Side-chain requirements for a minibinder against a betaproteobacterial acylphosphatase

A glutamate projects from an exposed β-strand of the target, an acylphosphatase from Betaproteobacteria, and places a negative charge amid the residues that a 68-residue minibinder brings against it. The substitutions examined here alter that binder, each round starting from the running best. All structures, contacts and outcomes are computed from predicted models of the interface, and none has been measured.

Target sequence: MSEAVRVLITGRVQGVGFRDAALRQACRLGVVGWVRNLVSGQVEAHIQGDNPLVMQMVDWCRQGPPGARVDELVTRPVEIESLSGFSRLPTA

Starting binder sequence: MSEEERELRRLFREFARRFRRQGWRVAARFGKYISVYISKGNRRILVYINPDPERFLRVMEKILDELR

This is the structural model for those sequences.
Amino acid sequence: MSEAVRVLITGRVQGVGFRDAALRQACRLGVVGWVRNLVSGQVEAHIQGDNPLVMQMVDWCRQGPPGARVDELVTRPVEIESLSGFSRLPTA
Amino acid sequence: MSEEERELRRLFREFARRFRRQGWRVAARFGKYISVYISKGNRRILVYINPDPERFLRVMEKILDELR
Repeated sequence: MSEAVRVLITGRVQGVGFRDAALRQACRLGVVGWVRNLVSGQVEAHIQGDNPLVMQMVDWCRQGPPGARVDELVTRPVEIESLSGFSRLPTA
Repeated sequence: MSEEERELRRLFREFARRFRRQGWRVAARFGKYISVYISKGNRRILVYINPDPERFLRVMEKILDELR
């Protein structure tokens, strides 16, 4: 069963390679979506795919790449989008 | 148990009552981080936070506002 979640990540998560690492992990897991920096200093992601894989991607985001410090992570369910890959979006 | 952890558990119990009143199931694990699991049907919210009472309070209030 497919699902989509929006993830908001707070901490030392920008300038540490978070988005590139998330792209690589999403490709390994086979989930689709996107990741972007926010002007607030947070990282936001849309993660979509099979339920267990979405949860594995979220679990990875709780830790992030070496050098990251995740202080808060909050998910929320969102509508499935028509997506074919995982991409980095411009800062919002 | 530290005073900070005692406060976090008290805050969780208060928020859990509020979530449950709105029909959500809610559970938490307390450790190096606080994990909160909030669900209703197939809708799931995961919260993962450093154990700080002020941060916990702010995040829980924000989620309750969003779920209204």

The glutamate is target E72. In the starting model, the binder's third strand runs alongside the strand that carries it, with backbone hydrogen bonds joining binder L46, Y48 and N50 to target T75, L73 and D71, respectively. From the binder's second helix, R55 and R58 form salt bridges with E72, while binder I49 and V59 lie against its side chain. Binder V47 and I63 cover target V74, and the ring of Y48 rests on target R62 and L73. At one end of the pairing, binder R43 meets target P77 and binder R44 pairs with target E3.

(1) Y48E/V59M ranks far worse than the starting design. The glutamate at binder position 48 keeps the backbone bond to target L73 and gains a salt bridge with target R62, but no longer packs against L73. In the second helix, the methionine reaches target V74 as well as E72. Contacts also rearrange elsewhere, with hydrogen bonds lost between binder S35 and target R62 and between binder L46 and target T75. A new charge pair may be poor compensation for an aromatic surface, although the methionine could share the responsibility.

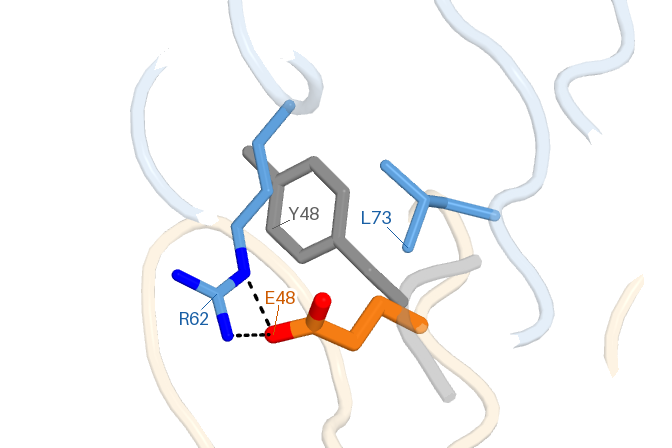
Binder Y48E beside target R62 and L73, with the old side chain in gray, the new one in orange and the target residues in blue. Here and below, any dashes link polar atoms that lie close in one sampled model; the text counts only contacts that most of the models share.

(2) Y48S/R55K also ranks far worse, and the binder can no longer be placed reliably on the target. Serine removes the ring that lies against target R62 and L73. Lysine preserves the positive charge facing target E72, but lacks the flat guanidinium group with which arginine can engage both oxygens of a carboxylate. Either loss could explain the result.

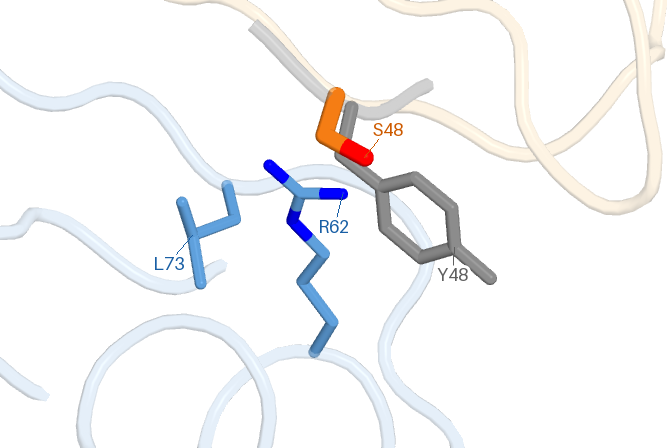
The Y48S substitution, shown with target R62 and L73.

(3) With Y48W/R55N, the design ranks far worse. Tryptophan reproduces the tyrosine's contacts with target R62 and L73, whereas the short, neutral asparagine gives up target E72 and bonds to the backbone of target D71. The binder shifts, its K62 takes up a salt bridge with E72, and its R43 and R44 lose their contacts with target P77 and E3. Because the aromatic contacts survive, the missing arginine is a plausible cause, but the larger ring may also displace the binder.

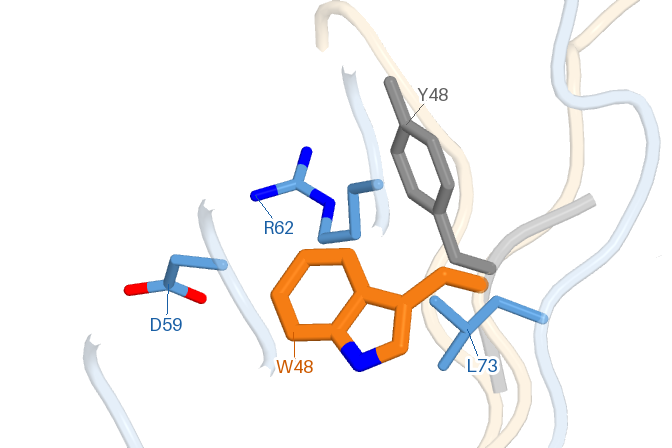
The Y48W substitution near target D59, R62 and L73.

(4) Y33L/I49Y ranks far worse than the running best, which is still the starting design. Before the change, binder Y33 sits in a loop and only grazes target V70, while I49 lies against target E72 from the third strand. The variant has no dependable predicted arrangement. A bulky tyrosine may fit poorly in the space occupied by the β-branched isoleucine, though an effect of the loop change cannot be excluded.

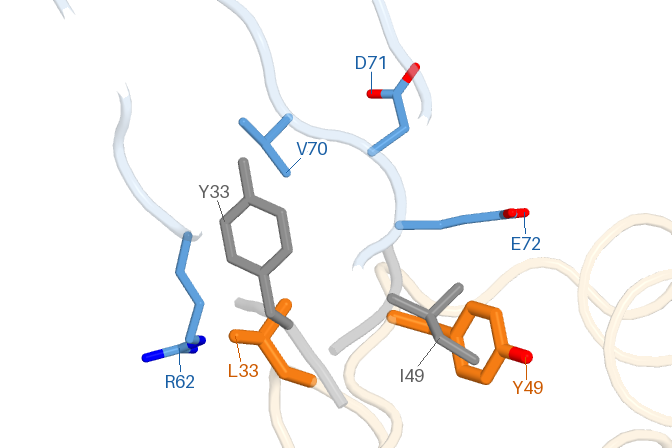
Binder I49Y and Y33L, with target R62, V70, D71 and E72.

(5) N42R/N50V ranks better and becomes the running best. In a binder loop, N42 has no persistent partner, whereas the longer arginine reaches target M1. Just beyond the other end of the third strand, valine gives up the asparagine's additional hydrogen bond to target D71 but retains the backbone pairing and the packing there. The gain may come from the new contact with M1, from valine's preference for an extended backbone, or from both.

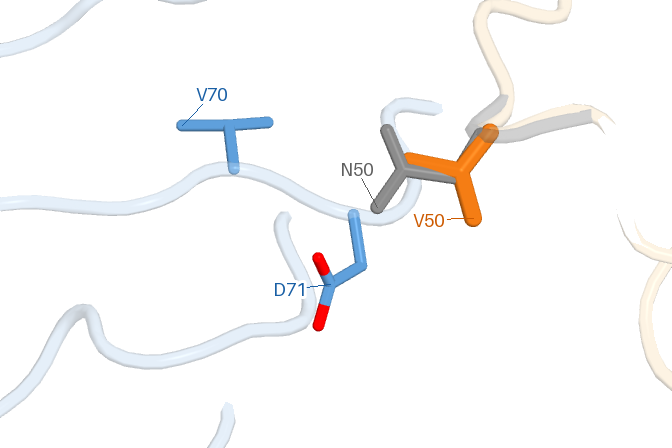
The N50V substitution next to target V70 and D71.

(6) Made on this new background, R55E/R58K ranks far worse. Both original arginines form salt bridges with target E72, and the variant reverses the charge of one while replacing the other with lysine. The prediction no longer settles on a binding position. Repulsion between binder E55 and target E72 is a reasonable inference, and the lysine evidently does not rescue the design.

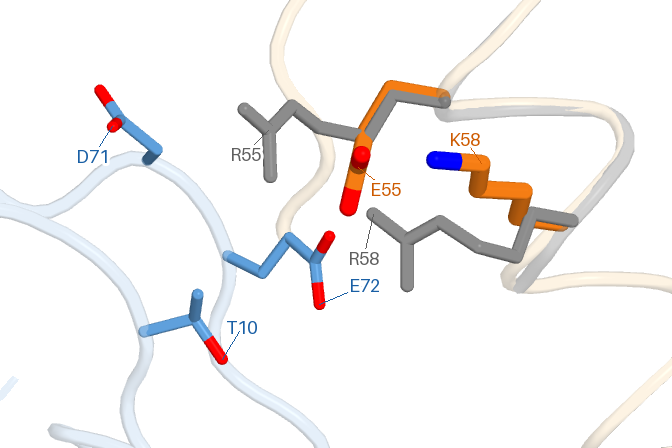
R55E and R58K, with the variant laid onto the earlier design's pose, near target T10, D71 and E72.

(7) Q22L/R68Q ranks better, and both substitutions are carried forward alongside N42R/N50V. Position 22 lies in the binder's first helix and position 68 at its C-terminus. Neither keeps contact with the target before or after the change, so the contacts do not explain the improvement. Leucine's high helix propensity could act indirectly through the binder's fold, but this is conjecture.

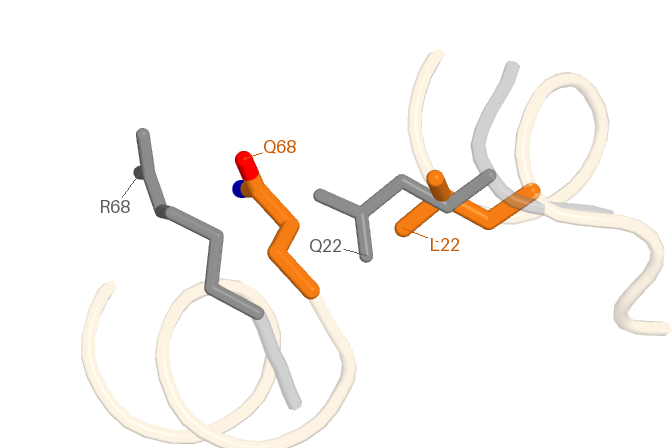
Binder Q22L and R68Q, with no target residue close enough to be drawn.

(8) Against the updated running best, Y33W/Y48Q ranks far worse. Tryptophan turns a marginal loop contact into packing against target R62 and V70, and glutamine retains the backbone bond to target L73 and contact with R62. Along the binder's third strand, however, L46 loses packing and a hydrogen bond with target T75, and I49 leaves target E72, although I45 gains contact with target R76. The added contacts appear not to offset the loss of the tyrosine ring and the disturbance of the paired strands.

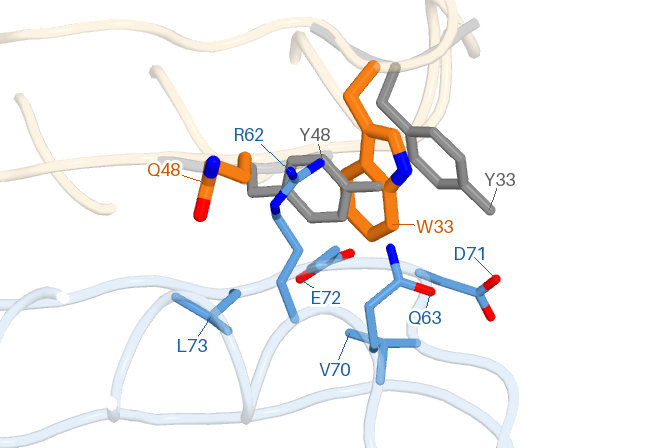
Y48Q and Y33W, shown with target R62, Q63 and the stretch from V70 to L73.

(9) The pair Y48Q/K62R likewise ranks far worse. Binder Q48 forms a hydrogen bond to target R62, and the new arginine in the binder's second helix adds a salt bridge with target E72, where the lysine has no lasting contact. Meanwhile, binder I49 and R55 both stop packing against E72. The result suggests that extra polar interactions do not replace close side-chain packing at this site.

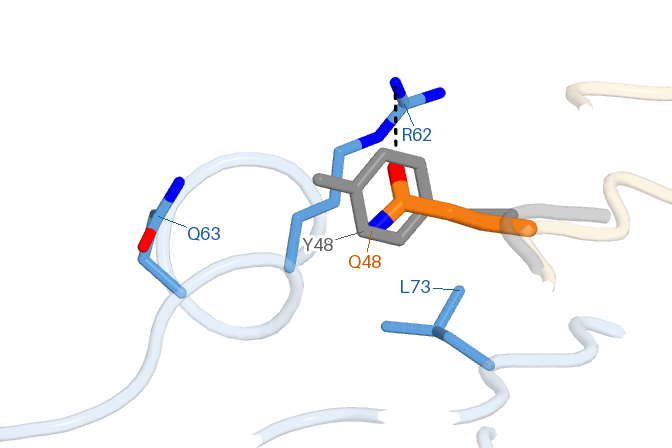
Binder Y48Q with target R62, Q63 and L73.

(10) Y33V/I45K ranks far worse, leaving the binder's placement uncertain. The original residues make only glancing contacts, binder Y33 with target V70 and binder I45 with target V74, T75 and P77, so lost contacts explain little. Lysine puts a charge at a hydrophobic position of the third strand, near target R76, and might disturb either the binder's fold or its approach. The simultaneous loss of the loop's aromatic ring prevents a firm assignment.

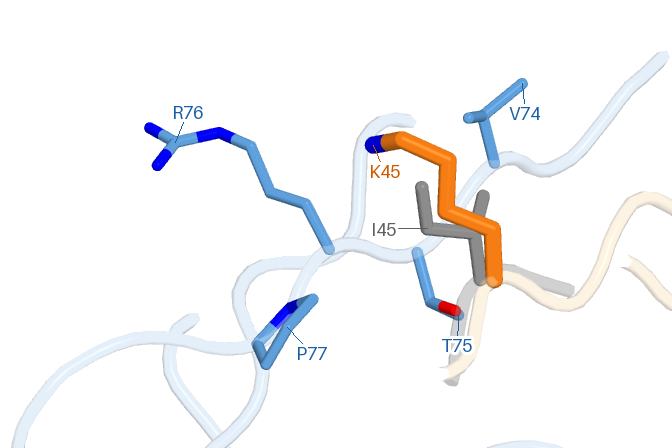
The I45K substitution opposite target V74, T75, R76 and P77.

(11) When V50S/R55E is introduced, the design ranks far worse and yields no trustworthy model of the complex. Serine reduces the nonpolar surface that binder V50 presents to target D71, while glutamate replaces an arginine paired with target E72. As in round 6, an acidic side chain facing these adjacent target carboxylates is the likelier difficulty.

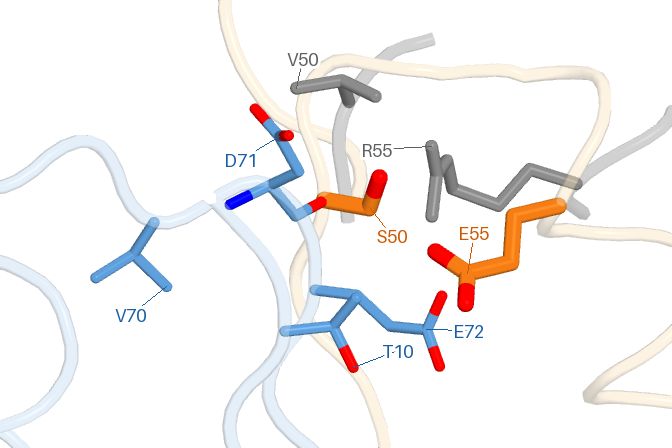
R55E and V50S, with the variant superimposed on the earlier design's pose, beside target T10, V70, D71 and E72.

(12) Y48Q/D52N ranks far worse than the running best. Binder position 52, in a loop, has no stable contact with the target as either aspartate or asparagine. Glutamine at position 48 keeps the backbone bond to target L73, still lies against target R62 and even adds a hydrogen bond to it, so no lost contact accounts for the drop. One interpretation is that a broad, rigid ring supports the arginine better than a flexible amide does, although an indirect effect of D52N remains possible.

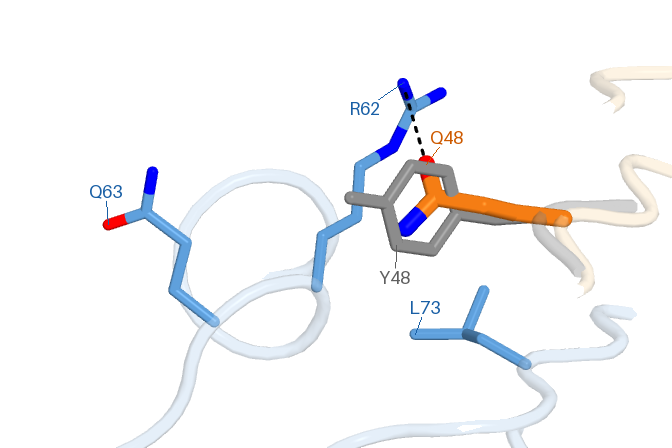
The Y48Q substitution beside target R62, Q63 and L73.

(13) For I49L/R55E, the ranking is again far worse. Both original residues lie against target E72, and without them the binder finds no well-defined position. Leucine preserves hydrophobicity while altering the branching of the side chain, whereas glutamate turns an attraction into an expected repulsion. R55E has now given this outcome with different accompanying substitutions, which points to the charge reversal as the common cause.

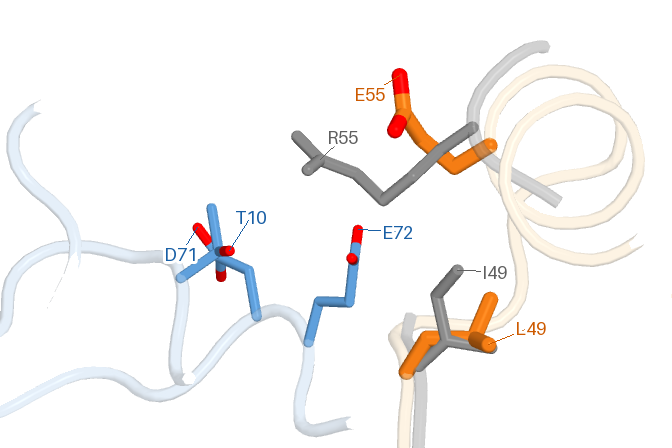
R55E and I49L, with the variant placed on the earlier design's pose, near target T10, D71 and E72.

(14) R42K/Y48Q ranks far worse. Lysine at binder position 42 fails to maintain the arginine's contact with target M1. The glutamine remains paired with target L73 and packed against target R62, this time hydrogen bonding to the backbone of R62. Losing M1 may contribute, but the outcome matches the other designs containing Y48Q and strengthens the inference that glutamine is a poor replacement for this tyrosine.

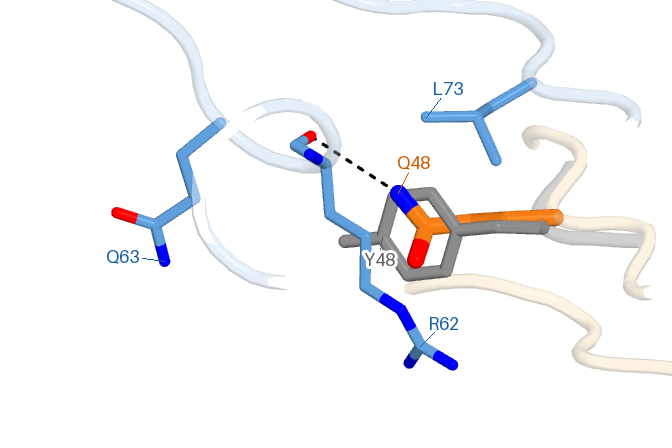
Target R62, Q63 and L73 around the binder's Y48Q substitution.

(15) R58S/E66Y ranks worse, though the drop is less severe. Both changes lie in the binder's second helix. Serine abandons the salt bridge to target E72, and tyrosine replaces the salt bridge between binder E66 and target R76 with a packing contact. Binder R55 also ceases to pack against E72. Reduced charge complementarity along the helix is a plausible reason, but this round cannot apportion it between the positions.

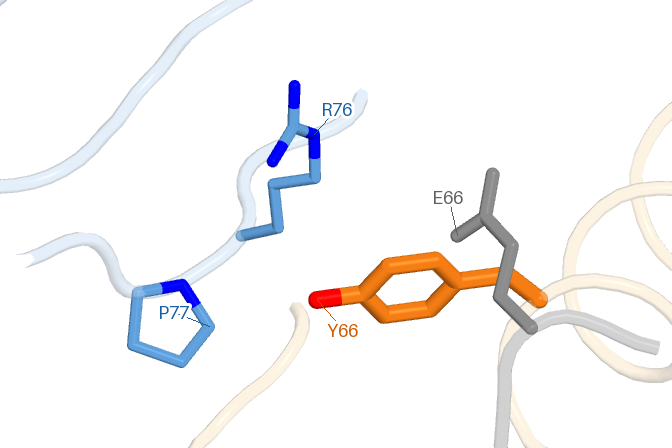
The E66Y substitution with target R76 and P77.

(16) R43K/E66A ranks about level with the running best and is not carried forward. Lysine at binder position 43 rests against target P77 as arginine does, while alanine gives up the salt bridge to target R76. That bridge therefore appears dispensable, unless the lysine compensates for it. By extension, the decline in round 15 more probably reflects the loss of R58 or the bulk of the tyrosine than the absence of E66.

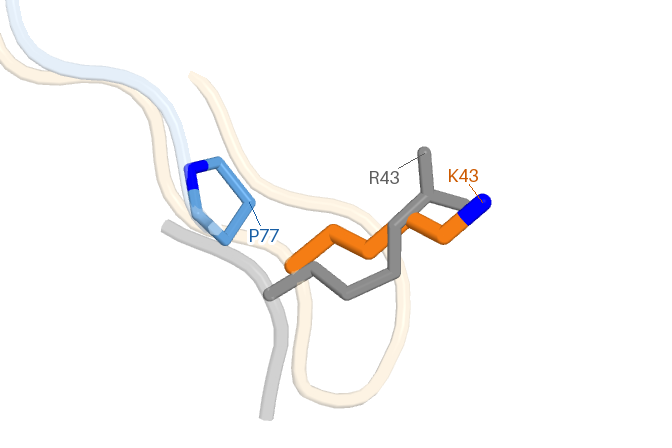
Binder R43K next to target P77.

The best design overall is the one produced in round 7. It carries Q22L/N42R/N50V/R68Q, ranks far better than the starting design, and has a confidently predicted interface.

Final binder sequence: MSEEERELRRLFREFARRFRRLGWRVAARFGKYISVYISKGRRRILVYIVPDPERFLRVMEKILDELQ

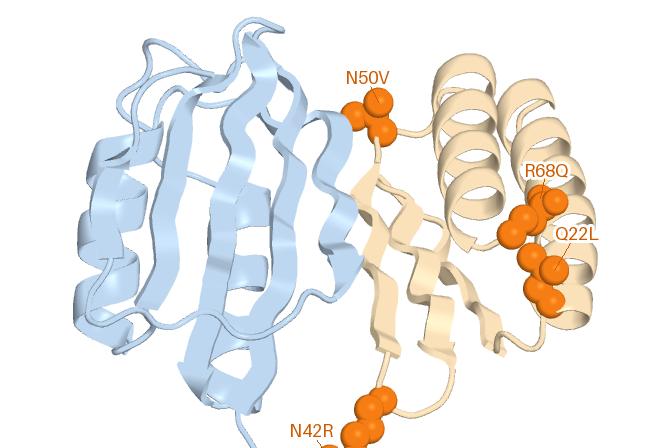
The whole final complex, with the target in pale blue, the binder in pale orange and the side chains that differ from the start as orange spheres.

The predictions favor a binder that pairs a strand with the target's exposed one, through backbone hydrogen bonds from binder positions 46, 48 and 50 to target T75, L73 and D71. In the best design, β-branched hydrophobic residues accompany this pairing, with binder V47 against target V74, I49 against E72 and V50 against D71. Tyrosine is the preferred residue at binder position 48, against target R62, and arginines at binder positions 55 and 58 are the preferred partners for target E72. An arginine at binder position 42 that reaches target M1 belongs to one favorable pair of substitutions, and L22 and Q68, which make no steady contact with the target, form the other. Binder positions 43 and 66 seem more tolerant, accepting lysine and alanine together.

Because the substitutions all come in pairs, the firmest warnings are those that recur. The predictions disfavor a negative charge at binder position 55 and a smaller polar residue in place of Y48, even when it adds a hydrogen bond or salt bridge. More tentatively, they disfavor replacing binder Y33 or I49, or placing lysine at position 45. Predicted binding is best served by preserving the paired backbone, the tyrosine ring and the close-packed arginines around target E72 before further contacts are added.